# Edits to a minibinder against the bacterial UPF0235 protein B7Y04_06115

The starting design is a helical minibinder of 66 residues that rests its first and third helices against strands and loops of its target, the bacterial UPF0235 protein B7Y04_06115.

Target sequence: MPEWYRQNGNCITLTLHVQPGAKKTAVAGLHGEALKIRLAAPPVEGRANEALLRFIADTFKVPLRNVELKQGEQSRHKRVEIHGSQFNPDSLLD

Starting design: QSPEAIAERIDVEMVELLYAGDVEGARRKIEELRRFILENGASEEVLDVLSDMMDNFREWLEDLLQ

Predicted structure:
Amino acid sequence: MPEWYRQNGNCITLTLHVQPGAKKTAVAGLHGEALKIRLAAPPVEGRANEALLRFIADTFKVPLRNVELKQGEQSRHKRVEIHGSQFNPDSLLD
Amino acid sequence: QSPEAIAERIDVEMVELLYAGDVEGARRKIEELRRFILENGASEEVLDVLSDMMDNFREWLEDLLQ
């Protein structure tokens, strides 16, 4: 499996590098072993995190409440859990 | 204030300057962080902030030139 995600049953865990301040939100390849996400949100802690979780929920086709920030609340290196998604993470880099 | 917090503050200031249309001010913020790194060294996290700032600055410039 790629280093940037793990799947255990109904739960997908992402390891992310998050770049706020972009013009457009998009997956932008890899940053080391993490998936790089550019966010169109100011680098203000609460707003960037909210934008990230909404983008992930939309991408993985789950309600926002099914996406949880587990580590990195104040860091660009974050870990996010996604519950109940049937989305294939490999498609983000294909 | 930690070096990581200083880098994040400079990044926030750069983004605010870009939103205000102050491209030269934004460029000077990148130079400010580079000088901080030269004087104090940098963790991997601080270098990530610099790299991200440069990527964002390039994107904003390209968008303004269209």

On the binder's first helix, Glu8 and Asp11 form salt bridges with target Arg76, while Val12 and Val15 lean against target Pro43. On the third helix, Asp48 meets target His17, His31 and His77, and Val49 lies against Arg76. Binder Asp52, Asp55 and Asn56 cross the target's strands, between them engaging His17, Gln19, Lys36 and Arg38. Binder Glu59, Trp60 and Asp63 reach the target loop around Lys23.

Every structure and outcome here comes from computation, not from an assay. Each variant is made from and compared with the best design so far, called the reference, and its edits carry forward only if it becomes the new reference.

## N56D

The N56D variant's predicted grip on the target is looser than before. In the reference, binder Asn56 hydrogen-bonds to target Gln19, Arg38 and the backbone of Pro20. Aspartate keeps the shape but cannot donate a hydrogen bond, which is probably what the proline's carbonyl needs. The variant cannot be placed reliably, so its contacts are unknown.

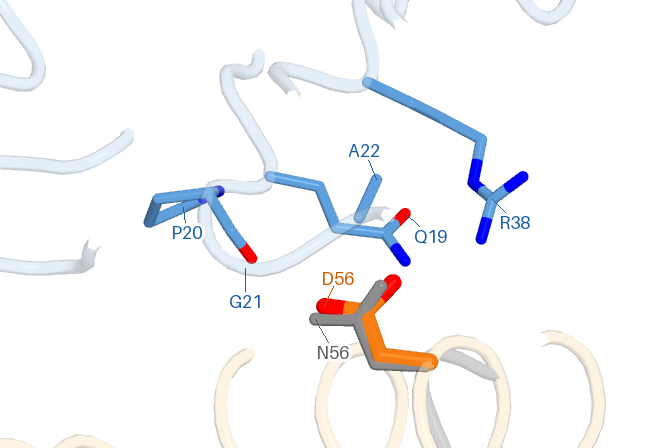
N56D laid onto the reference pose, with the old side chain gray, the new one orange, and target residues including Gln19, Pro20 and Arg38 blue. The close-ups each come from a single predicted structure, whose polar contacts are dashed; some don't hold up in repeat predictions, and the text doesn't count them.

## N56D+E59H

The N56D+E59H variant is predicted to bind far less strongly than the reference. Besides losing the Asn56 amide, the binder gives up Glu59, which pairs with target Arg38 and hydrogen-bonds to the Lys23 backbone. No dependable pose emerges. The drop exceeds that of N56D alone, suggesting that histidine adds a cost in this background.

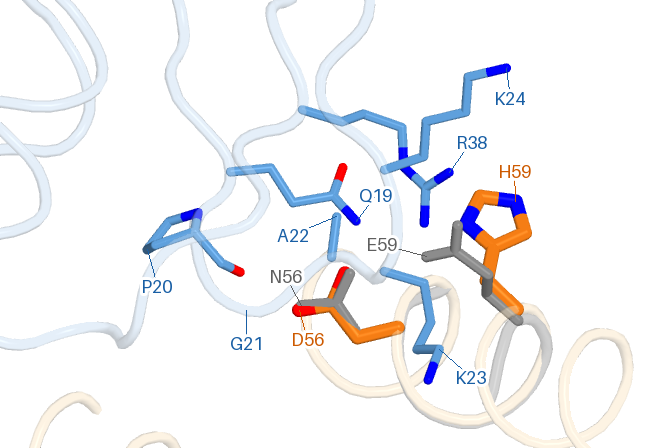
N56D+E59H laid onto the reference pose, near target Gln19, Pro20, Lys23 and Arg38.

## Y19F+D63E

For modelled binding, Y19F+D63E is about neutral. Binder Tyr19, on the first helix, only grazes target Pro42, and phenylalanine makes no lasting contact. Binder Glu63 still lies against target Lys23 but lacks the salt bridge that aspartate makes. Neither the hydroxyl nor that bridge appears essential, and the starting design remains the reference.

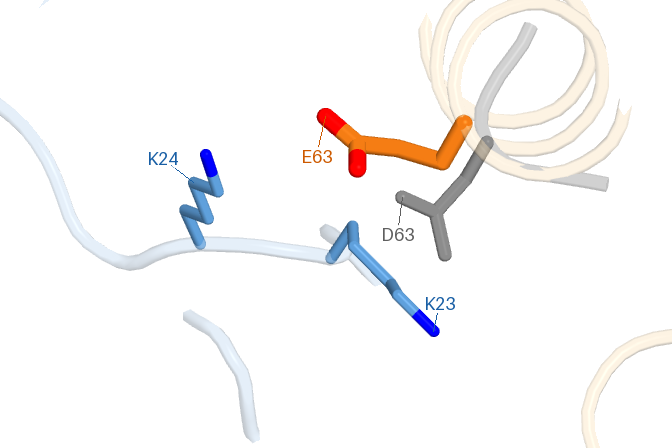
D63E beside target Lys23 and Lys24.

## D11F+V49L

The D11F+V49L variant's computed grip is far looser than before. Both original residues meet target Arg76, Asp11 through charge and Val49 through packing. Phenylalanine cannot form the salt bridge, and leucine may crowd the arginine, but the variant has no trustworthy placement and the two effects cannot be separated.

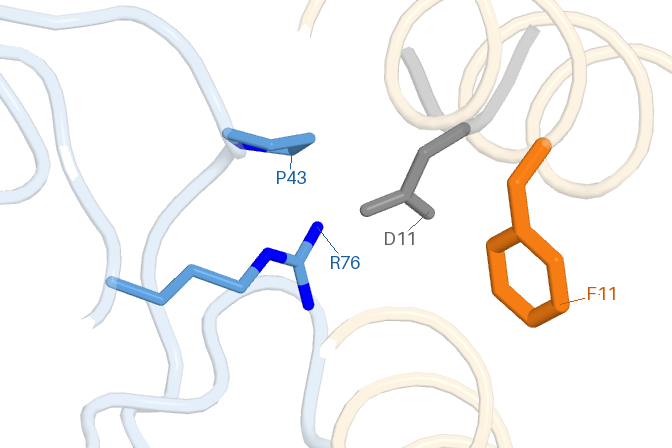
D11F laid onto the reference pose, near target Pro43 and Arg76.

## D11F+D52H

The D11F+D52H variant is expected to bind much less strongly than the reference. Binder Asp52 is a hub, pairing with target Lys36 and Arg76 and hydrogen-bonding to His17 and Gln19. Replacing it along with Asp11 removes two negative charges from around Arg76, a plausible reason why no convincing complex forms.

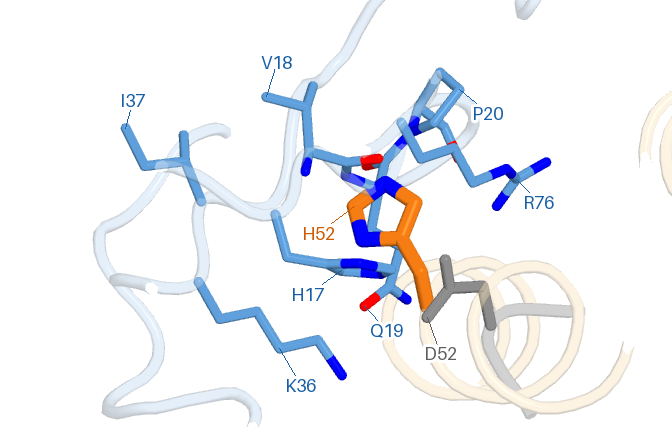
D52H laid onto the reference pose, among target His17, Gln19, Lys36 and Arg76.

## V49I+E59Q

For predicted binding, V49I+E59Q is beneficial, and the variant becomes the reference. Binder Ile49 rests against target Arg76 as valine does, with one more carbon. Binder Gln59 lies along target Arg38, giving up glutamate's salt bridge there and its contacts with Lys23. These contacts do not explain the gain, and neither edit can be credited alone.

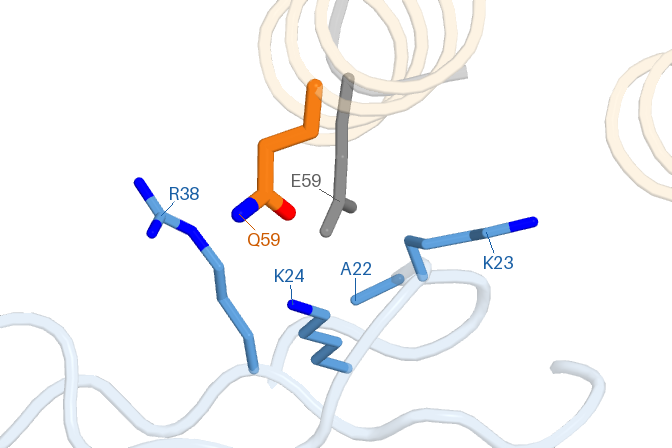
E59Q near target Ala22, Lys23, Lys24 and Arg38.

## Q59K+D63S

The Q59K+D63S variant's modelled grip is much looser than the reference's. Binder Lys59 brings a positive charge close to target Arg38. Binder Ser63 keeps contact with target Lys23 and adds a hydrogen bond, but lacks aspartate's charge. Both edits make the helix less negative opposite a basic patch, which probably accounts for the loss.

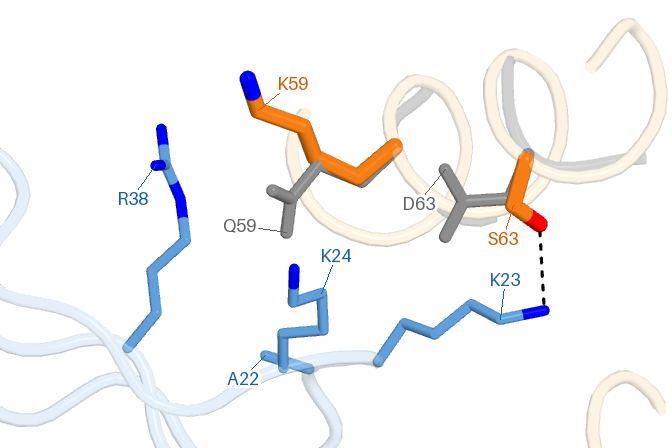
Q59K+D63S facing target Lys23, Lys24 and Arg38.

## I49W+N56M

The I49W+N56M variant is computed to bind far less strongly than the reference. Tryptophan may be too bulky where binder Ile49 meets target Arg76, and methionine cannot reproduce the hydrogen bonds from Asn56 to target Gln19 and Pro20. With the pose uncertain, either or both could be responsible.

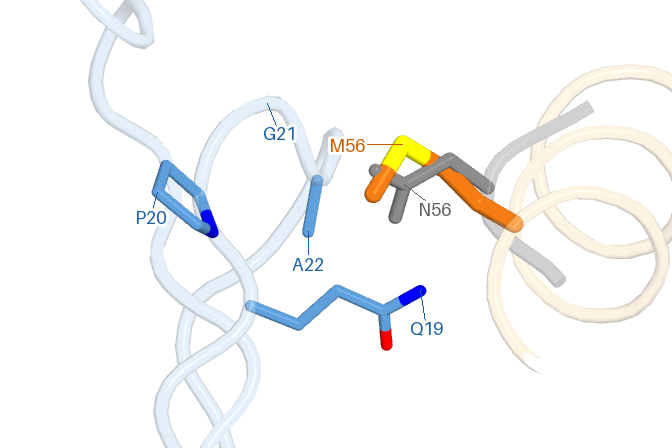
N56M beside target Gln19, Pro20, Gly21 and Ala22.

## D11L

For predicted binding, D11L is severely detrimental. Binder Asp11 forms a salt bridge with target Arg76, whereas leucine offers a similarly branched shape without the charge, and the variant finds no reliable placement. This single edit isolates position 11 and suggests that its carboxylate is an anchor.

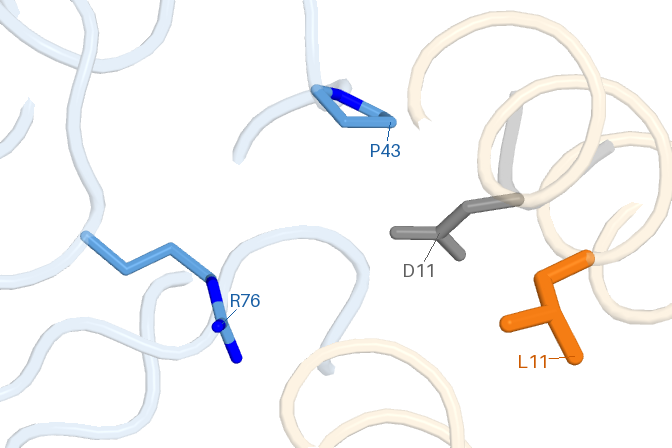
D11L near target Pro43 and Arg76.

## D55N+Q59Y

The D55N+Q59Y variant's expected grip is far looser than before. In the reference, binder Asp55 pairs with target Lys36 and Arg38 and hydrogen-bonds to Gln19; asparagine manages only a hydrogen bond to Arg38. Binder Tyr59 lies against that arginine as glutamine does, while Asn56 shifts its backbone partner from target Pro20 to Gly21. The lost salt bridges are a likely cause, though tyrosine may contribute.

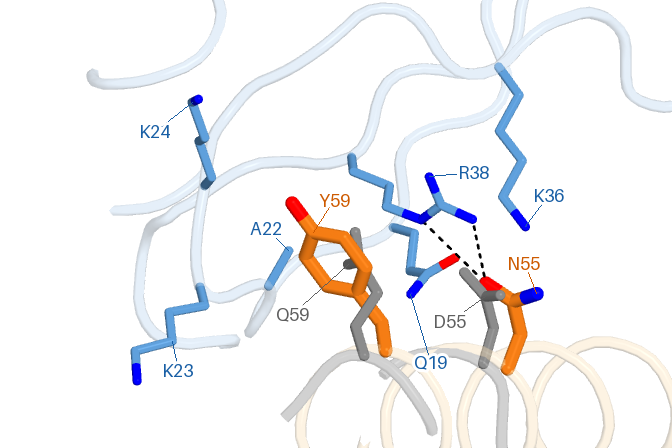
D55N+Q59Y with target Gln19, Lys23, Lys36 and Arg38.

## N56G+Q59M

In the prediction, the N56G+Q59M variant binds less strongly than the reference. Binder Met59 preserves the packing against target Arg38, but Gly56 scarcely reaches Gln19 and makes none of asparagine's hydrogen bonds. Target Gln19 also loses its bond to binder Asp55 while gaining a backbone hydrogen bond with Asp52. A thinner polar network and glycine's poor helix propensity could both matter.

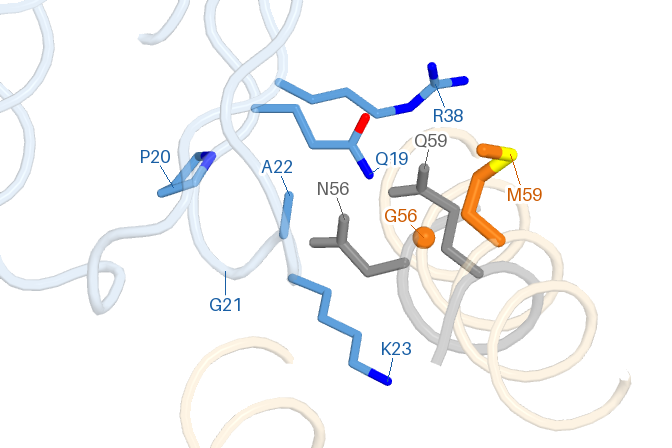
N56G+Q59M near target Gln19, Pro20, Ala22 and Arg38.

## E8D+Q59V

For computed binding, E8D+Q59V is detrimental. Binder Asp8 retains the salt bridge with target Arg76 despite its shorter reach, while Val59 loses glutamine's contact with target Arg38. That lost contact may matter, and both new residues also suit helices less well than those they replace.

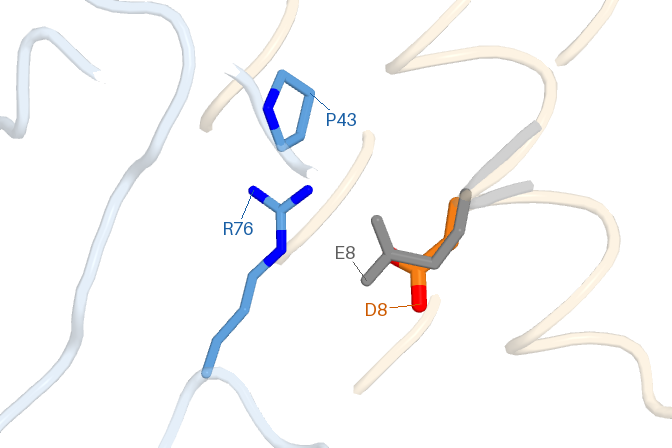
E8D near target Pro43 and Arg76.

## V12Y

The V12Y variant's predicted grip is tighter than before, and it becomes the reference. Binder Val12 touches only target Pro43, whereas tyrosine spreads across Pro42, Pro43 and Val44. Aromatic rings sit well against prolines, so broader coverage of this nonpolar loop is the likely source of the gain.

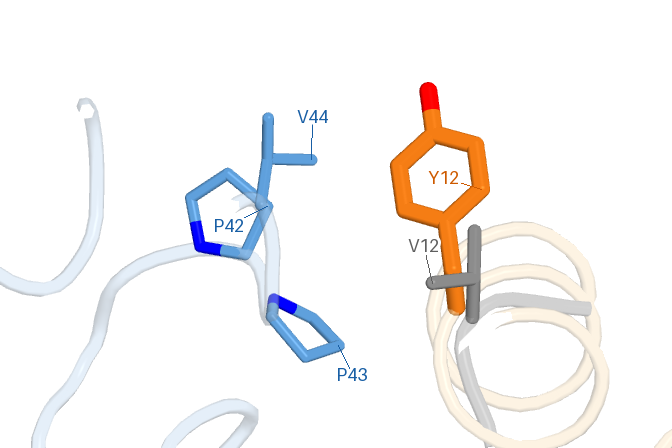
V12Y against target Pro42, Pro43 and Val44.

## I49V+M54R

The I49V+M54R variant is predicted to bind more strongly than the reference, and takes its place. Binder position 49 returns to valine and still rests against target Arg76. Position 54, also on the third helix, has no persistent target contact as either methionine or arginine. The contacts leave this improvement unexplained.

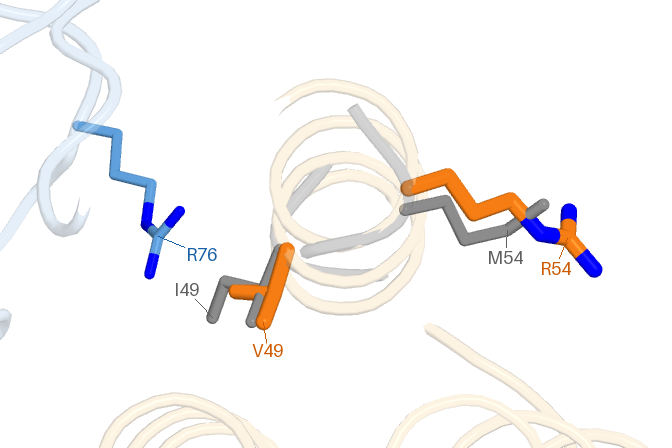
I49V+M54R shown with target Arg76.

## D11L in the current reference

For modelled binding, D11L is again severely detrimental. Binder Asp11 now touches target Pro43 as well as pairing with Arg76, and with leucine the pose becomes uncertain. The wider packing of neighbouring Tyr12 apparently cannot make up for the missing charge.

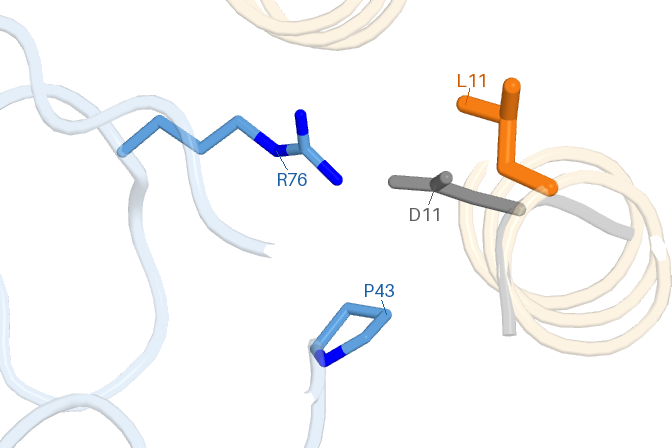
D11L laid onto the reference pose, near target Pro43 and Arg76.

## Y12A+N56D

The Y12A+N56D variant's computed grip is far looser than before. Alanine removes the ring covering target Pro42, Pro43 and Val44, and aspartate removes the hydrogen-bond donor facing target Pro20. No reliable pose results, plausibly because both helices lose a foothold at once.

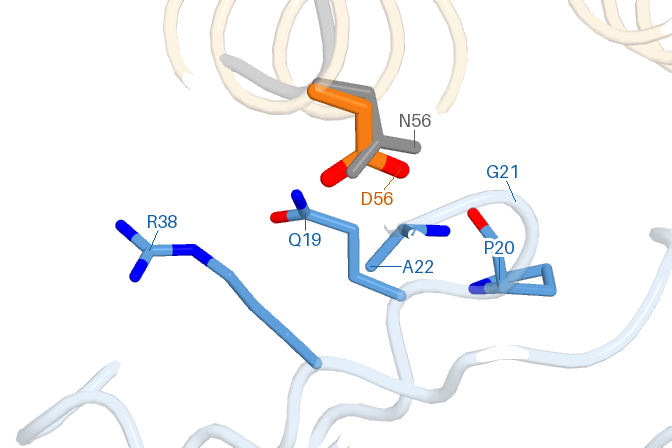
N56D laid onto the reference pose, beside target Gln19, Pro20, Ala22 and Arg38.

## E8F+D55Q

The E8F+D55Q variant is expected to bind much less strongly than the reference. Binder Phe8 merely brushes target Gln74 and Arg76, in place of glutamate's salt bridge. Binder Gln55 offers a hydrogen bond to target Lys36, where aspartate pairs with both Lys36 and Arg38. Binder Asp48 also loses its bond to target His31, and Asn56 its contact with Ala22. A new backbone hydrogen bond between binder Asp52 and target Gln19 seems too little to offset the lost charge pairs.

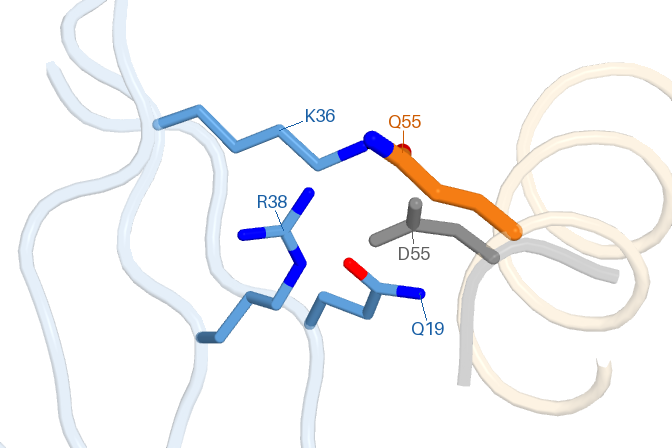
D55Q with target Gln19, Lys36 and Arg38.

## What this target wants from a binder

The best design overall is the I49V+M54R variant. It differs from the start by V12Y+M54R+E59Q and is predicted to bind far better, with a confidently modelled interface.

Final design: QSPEAIAERIDYEMVELLYAGDVEGARRKIEELRRFILENGASEEVLDVLSDMRDNFRQWLEDLLQ

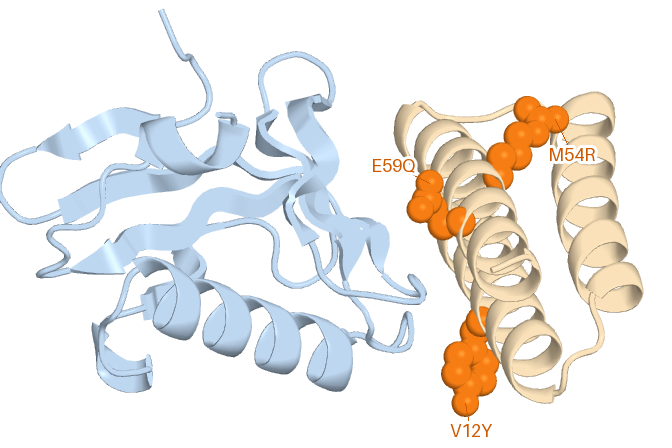
The whole final complex, with the target pale blue, the binder pale orange and the side chains that differ from the start as orange spheres.

The predictions favor acidic side chains opposite the target's basic ones: binder Glu8, Asp11 and Asp52 around Arg76, and Asp55 paired with Lys36 and Arg38. The evidence is most direct for Asp11, since the others change only alongside a second edit. At binder position 56 they favor asparagine, whose amide reaches target Gln19 and the Pro20 backbone. Over the target's proline loop they favor tyrosine at position 12, supported by Val15.

Binder position 49 accepts valine or isoleucine. Glutamine serves at 59 and arginine at 54, though neither is tested alone. Binder Asp48, Trp60 and Asp63 complete the interface, the first at target His17 and His31 and the others along the Lys23 loop.

The predictions argue against removing the acids that face target Arg76 and Lys36, placing a positive charge beside Arg38, or exchanging the binder's Asn56 amide for an acid, a nonpolar chain or glycine.